# Designing a minibinder for DndE

The target is the DNA sulfur modification protein DndE from Pseudomonadota.

Target sequence: MTIDNVRVSKQGRDQLSRLKARTGIGQWNILCRWALCISLAEEGNPRAVAGGERPIEMTWRTFGGEYADVYLAMITERCAHDGLELSPSVLSEQLHAHIHRGIGYLAGDPSIKSIDHLIQKALAVSHGDRAPT

Starting binder: MTERERILRRVRRMSARELREFGRAAFAASPEFAADYYADNPGPAPGEYDPDYEREAAEYLDEKLGEFLR

Predicted starting complex, target first:
């Protein structure tokens, strides 16, 4: 295991709070897993997360649960396909960039007004519809 | 060999396109499983934090996601 913690910026926490209010999903780890997955579905590379406070912090085990190794493999393979170094620092940076981009995609989508709308968004992404350009 | 290990091997062999499709599939399944769980288990009042409830919900989602990804 090369990643010890998942940390979310102040902006990311505020965005997650809006998602929790709209969907009723109260678990930071679950929301962050969804954020990672939708960002990994995007072709473009995410931007690095700006420095600053990290008001949400969870262990890697809390983030990934039983499938922590699968999430690690997903980010590792994405970095390899992107032509990036597979060092612990690069993997961690990229994981956090993807999580934060995914949080932004979900929180910034005005159609996600409830858990049912989130399910409809997920089905649209599954059929190959792109997240924001 | 566990289901987790089989899935891990599969991910490690994926092309860039296959990996993106895998992410879409994992995301597509997860909100539906969460909705099923929360319909029967609404959780604590707004503003309250219950770590046991969060762990139990996450364990349910892990189980369902593993079955989906088989």
């Amino acid at each position: 295991m090369t990643i010890d913690n998942v940390r979310v910026s102040k902006q990311g926490r505020d965005q997650l709070s809006r998602l929790k209010a709209r969907t009723g999903i109260g678990q930071w780890n679950i929301l962050c897993r969804w954020a990672l997955c939708i960002s990994l579905a995007e072709e473009g590379n995410p931007r690095a997360v700006a420095g600053g406070e990290r008001p949400i912090e969870m262990t890697w085990r809390t983030f990934g649960g039983e499938y922590a190794d699968v999430y690690l493999a997903m980010i590792t393979e994405r970095c390899a396909h992107d032509g990036l170094e597979l060092s612990p620092s690069v993997l961690s940076e990229q994981l956090h960039a993807h999580i934060h981009r995914g949080i932004g995609y979900l929180a910034g989508d005005p159609s996600i007004k409830s858990i049912d709308h989130l399910i409809q968004k997920a089905l649209a992404v599954s059929h190959g519809d792109r997240a924001p350009t | 060999m566990t289901e987790r290990e089989r899935i891990l091997r599969r991910v490690r062999r994926m092309s860039a396109r296959e990996l993106r499709e895998f992410g879409r599939a994992a995301f597509a399944a997860s909100p539906e499983f969460a909705a099923d769980y929360y319909a029967d288990n609404p959780g604590p009042a707004p503003g309250e934090y219950d770590p046991d409830y969060e762990r139990e919900a996450a364990e349910y989602l892990d189980e369902k996601l593993g079955e989906f990804l088989r």

Every structure and outcome here comes from computation, and no affinity has been measured.

## L to F at position 19

The starting binder has no reliable placement, so its L19, in helix 2, has no known partners. True or false: this candidate and the start have about equal predicted binding?

Result: False, the candidate is predicted to bind worse. Its placement stays uncertain, so contacts cannot explain why. The start remains the running best.

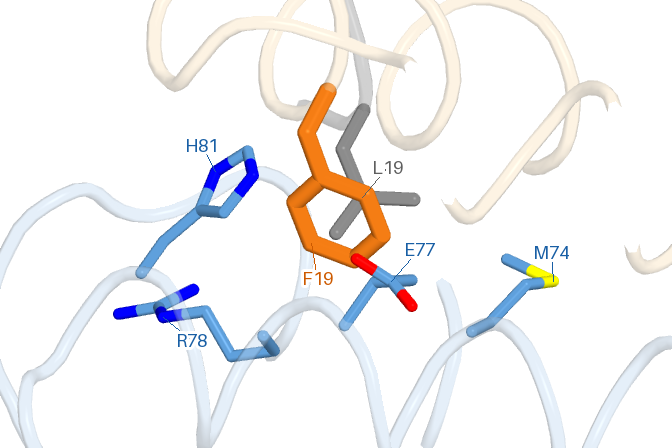
L to F at position 19 near target M74, E77, R78 and H81, with the old side chain gray, the new one orange and target residues blue. These views use one predicted model apiece and draw its polar contacts as dashes; the text follows the consensus of the predictions, so the two can differ.

## M to Q at position 14

Binder M14 lies in a loop, also without known partners. Is polar glutamine going to worsen predicted binding?

Result: Yes, it is worse. Again there is no dependable pose to interpret, and M14 stays.

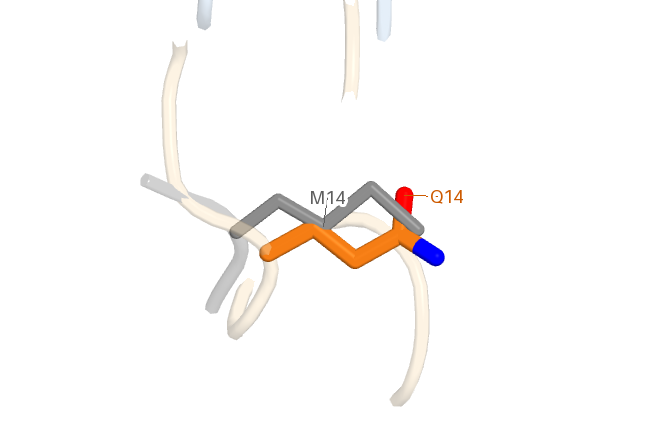
M to Q at position 14, with no target residue close enough to draw.

## G to A at position 23

Binder G23 sits within helix 2, its contacts unknown. Does adding a methyl group sacrifice predicted binding strength?

Result: No, predicted strength improves greatly. The binder now docks convincingly, with A23 against target C37, L40 and A41. Alanine probably steadies the helix while filling a small hydrophobic space. This candidate becomes the running best.

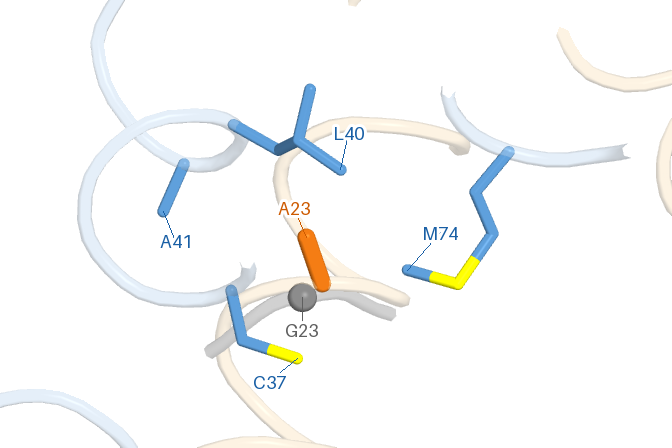
G to A at position 23, with target C37, L40, A41 and M74.

## L to I at position 19, E to K at position 54

Binder L19 now rests against target M74, E77 and R78, while E54, in helix 3, grazes target G26 and Q27. Is this pair bad news for modelled binding?

Result: Yes, modelled binding suffers badly and the pose becomes unreliable. Isoleucine's branching near the backbone may fit poorly, or the charge reversal may be responsible. Neither swap is kept.

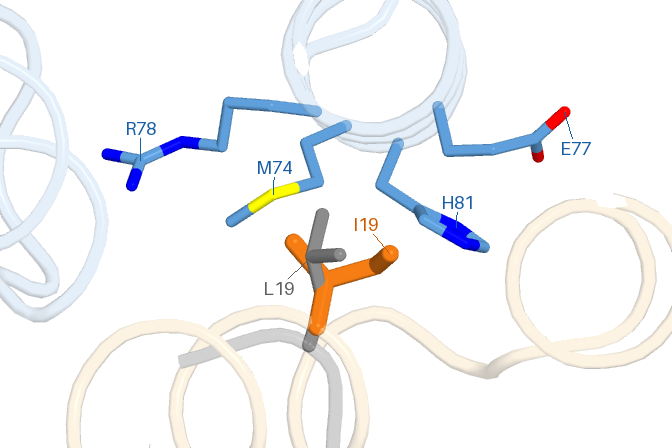
L to I at position 19, with target M74, E77, R78 and H81.

## A to E at position 16, L to F at position 69

Binder A16, in helix 2, touches target H81; L69, in helix 3, has no lasting partner. Would you expect these swaps to help engagement?

Result: No, predicted engagement seems unaffected. E16 still meets H81, F69 reaches target Y67 and V70, and binder R4 gains a hydrogen bond to the backbone of target E66. Added contacts evidently need not bring improvement, and the running best stands.

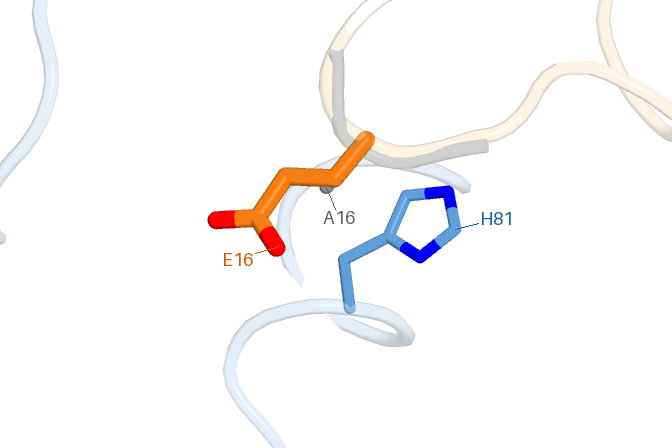
A to E at position 16, with target H81.

## A to G at position 16, P to V at position 31

Binder A16 leans on target H81, and P31, in helix 2, meets target W34, I119 and A122. True or false: this candidate about matches the running best in predicted binding?

Result: False, it is predicted to bind far better. G16 only brushes H81, while V31 keeps proline's partners and adds target L118. Binder A35 and P44 reach target I115 and Q27, respectively, and binder R4 trades a salt bridge with target D69 for a hydrogen bond to the backbone of target E66.

Valine plausibly fills the hydrophobic patch better and, unlike proline, has a backbone NH available for hydrogen bonding. Neither swap is tested alone, however, so they share the credit. Both enter the running best.

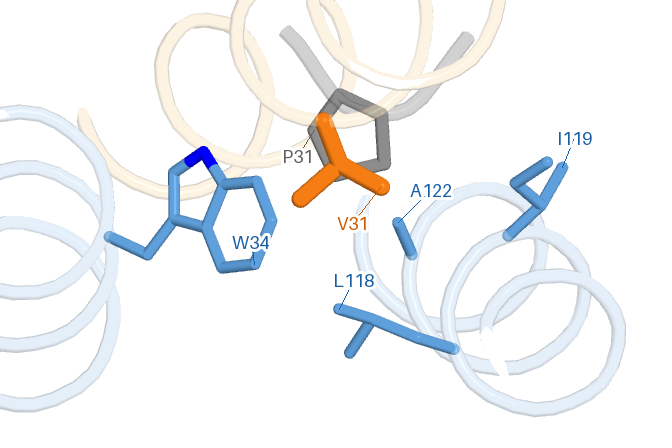
P to V at position 31, with target W34, L118, I119 and A122.

## Y to F at position 53, E to D at position 54

In binder helix 3, Y53 lies against target I30, and E54 now hydrogen-bonds to target N29 and forms a salt bridge with target R33. Is this candidate going to bind worse in the model?

Result: No, about equally. F53 still covers I30, suggesting that the hydroxyl is dispensable. The shorter D54 loses N29 but keeps the salt bridge and touches target G65. The running best is unchanged.

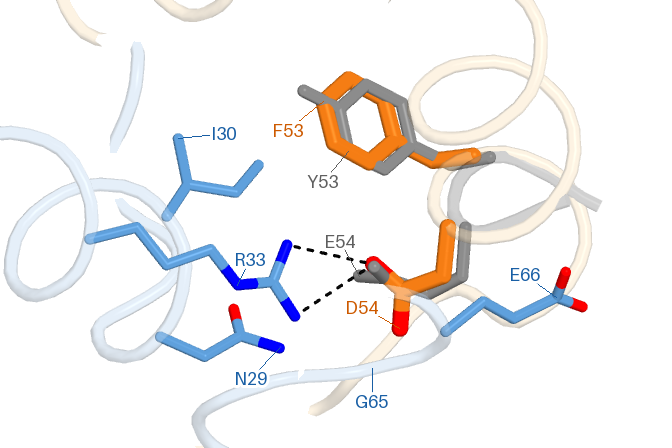
Y to F at position 53 and E to D at position 54, with target N29, I30, R33, G65 and E66.

## E to A at position 54

Alanine removes the carboxylate that binder E54 offers to target N29 and R33. Does that sacrifice predicted strength?

Result: No, predicted strength is preserved. A54 merely skims target G65 and E66, while binder P44 gains a backbone hydrogen bond to target Q27. The salt bridge seems optional, perhaps because water competes for these charges. E54 stays.

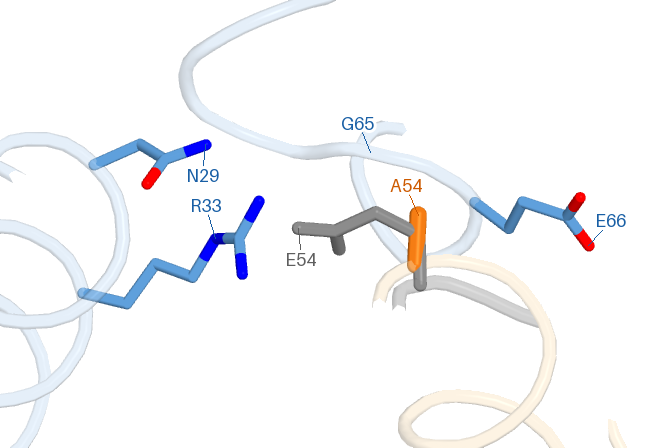
E to A at position 54, with target N29, R33, G65 and E66.

## F to L at position 27

Binder F27, in helix 2, nestles among target W34, I38, L106 and A122. Is losing the ring bad news for predicted binding?

Result: No, it is neutral news. L27 loses L106 but holds the others, so a smaller hydrophobic side chain apparently suffices. The running best keeps F27.

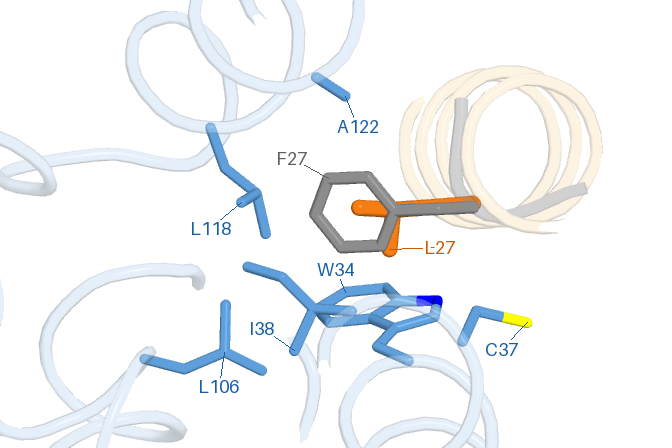
F to L at position 27, with target W34, C37, I38, L106, L118 and A122.

## A to G at position 25

Binder A25, in helix 2, makes glancing contact with target S126. Would you expect glycine to help engagement?

Result: No, computed engagement is about the same. G25 also grazes S126, suggesting that the methyl group contributes little. The swap is dropped.

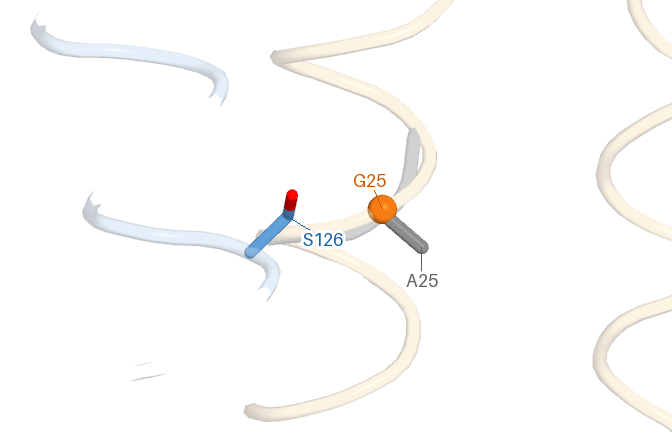
A to G at position 25, with target S126.

## E to K at position 54, R to A at position 55

Binder E54 pairs with target N29 and R33, and neighbouring R55 just reaches target E66. True or false: predicted binding stays about level with the running best?

Result: False, the candidate is predicted to bind worse. K54 loses both partners and only brushes target Q27, while A55 has no regular contact. Binder R24 also loses its hydrogen bond to target A41.

Since alanine is tolerated at 54, the missing salt bridge is an unlikely sole cause. Lysine may be repelled by target R33, though losing binder R55 could also matter. Neither swap is kept.

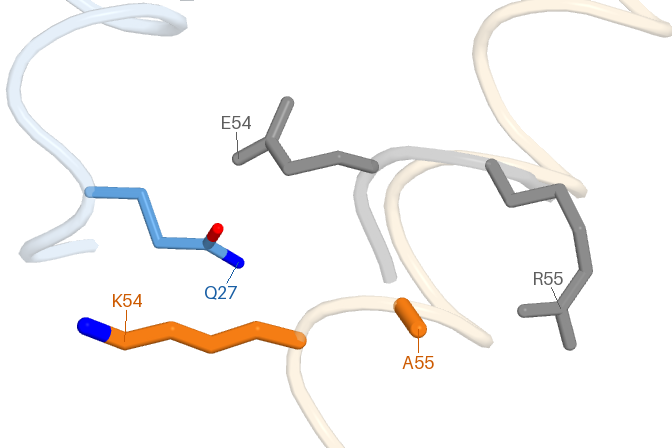
E to K at position 54 and R to A at position 55, with target Q27 and the old binder laid onto the new pose.

## A to R at position 28, V to L at position 31

In binder helix 2, A28 touches target A122, and V31 sits against target W34, L118, I119 and A122. Are larger side chains going to worsen predicted binding?

Result: No, it is about equal. R28 shifts to target L123, L31 exchanges A122 for target I115, and binder S30 gains a hydrogen bond to W34. The patch seems to accommodate extra bulk without rewarding it. The running best stands.

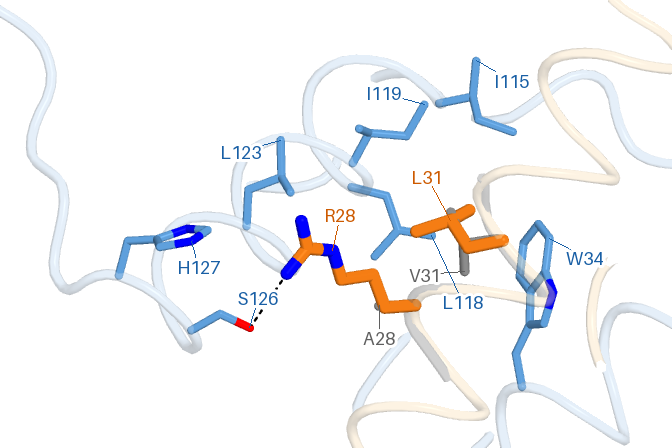
A to R at position 28 and V to L at position 31, with target W34, I115, L118, I119, L123, S126 and H127.

## A to V at position 25

Binder A25 lies just within reach of target S126. Does valine sacrifice predicted strength?

Result: No, it is preserved. V25 finds no consistent partner, as expected for a position at the interface's edge. A25 stays.

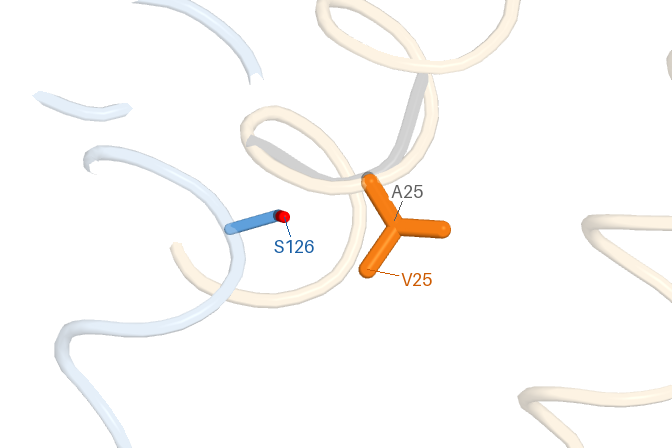
A to V at position 25, with target S126.

## R to H at position 12, A to Y at position 25

Binder R12, in helix 1, skims target A73 and E77, as A25 does target S126. Are these swaps bad news for modelled binding?

Result: No, the prediction is neutral. H12 settles against both partners and hydrogen-bonds to E77, while Y25 rests on S126. These contacts may be too peripheral to matter, and neither swap carries forward.

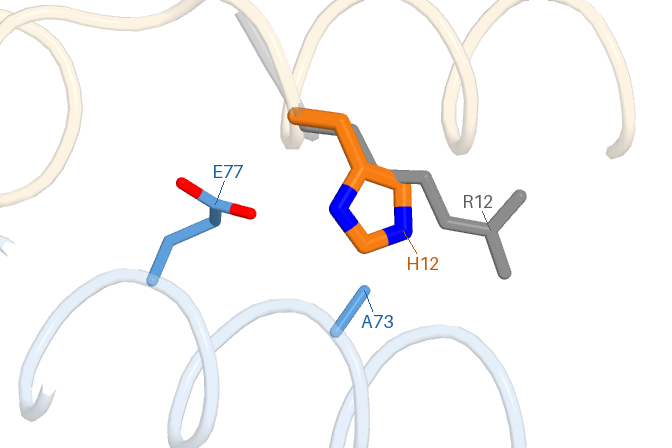
R to H at position 12, with target A73 and E77.

## R to L at position 24, V to L at position 31

Binder R24, in helix 2, touches target A41 and V125 and hydrogen-bonds to A41's backbone. Binder V31 meets target W34, L118, I119 and A122. Would you expect two leucines to help engagement?

Result: No, predicted engagement seems unaffected. L24 retains only its packing against A41, and L31 loses A122. Binder S30 again hydrogen-bonds to W34, which may offset the losses. The running best is unchanged.

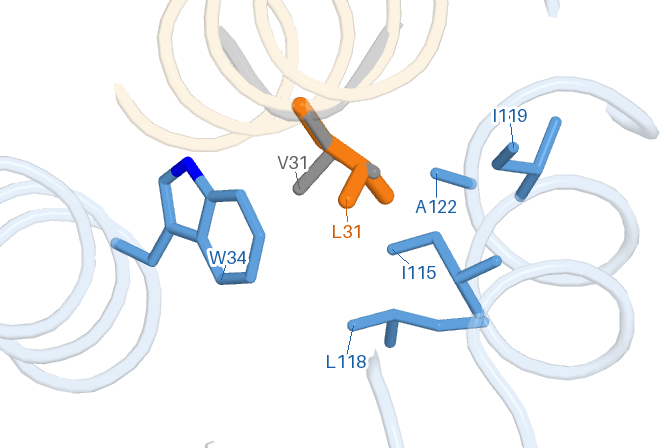
V to L at position 31, with target W34, I115, L118, I119 and A122.

## E to R at position 67

Binder E67, in helix 3, has no regular target partner. True or false: reversing its charge leaves predicted binding about equal?

Result: True. R67 makes no lasting contact either, so the charge probably faces solvent. E67 stays.

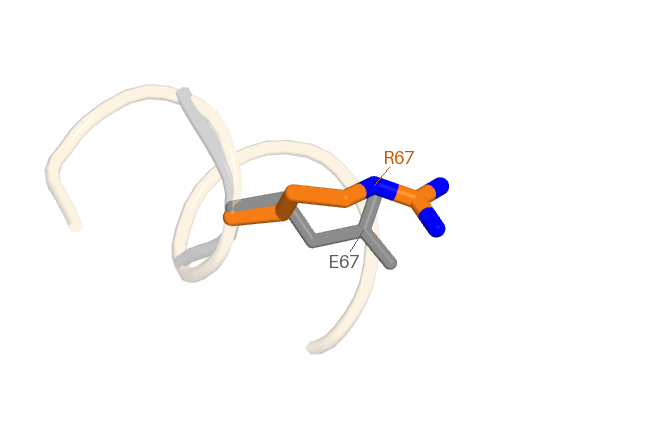
E to R at position 67, with no target residue close enough to draw.

## The overall best design

The overall best carries G to A at position 23, A to G at position 16 and P to V at position 31. It is predicted to bind far better than the start, with a confidently modelled interface.

Final binder: MTERERILRRVRRMSGRELREFARAAFAASVEFAADYYADNPGPAPGEYDPDYEREAAEYLDEKLGEFLR

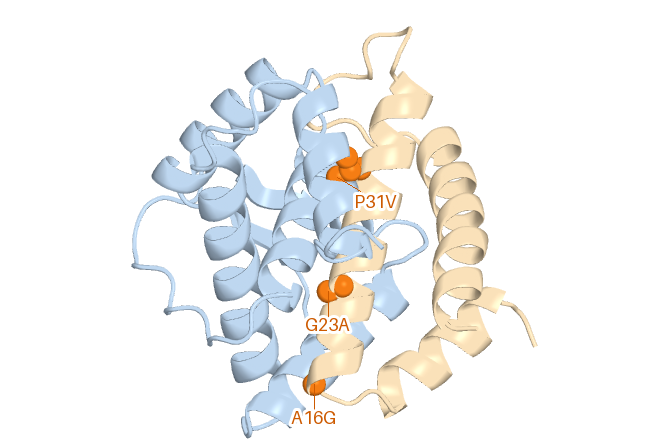
The whole final complex, with the target pale blue, the binder pale orange and side chains that differ from the start as orange spheres.

## What DndE wants from a binder

The predictions favor a hydrophobic face on binder helix 2. Position 23 wants alanine rather than glycine, beside target L40 and A41. Position 27 takes phenylalanine or leucine against target W34 and I38. Position 31 suits valine or leucine against target W34, L118 and I119, with valine's gain seen only alongside glycine at 16. Leucine is the safest choice at 19, against target M74, E77 and R78.

Binder L8, V11 and F22 extend the modelled packing across target V70, A73 and M74, and binder L61 and D62 meet target Y67, though none is varied here. An aromatic ring at 53 covers target I30. Position 54 accepts an acid or alanine, and positions 25 and 67 tolerate every swap tried.

The predictions discourage phenylalanine at 19 and glutamine at 14, both tested only in the uncertainly placed start. They also argue against isoleucine at 19 and lysine at 54, near target R33, although each appears only in paired swaps.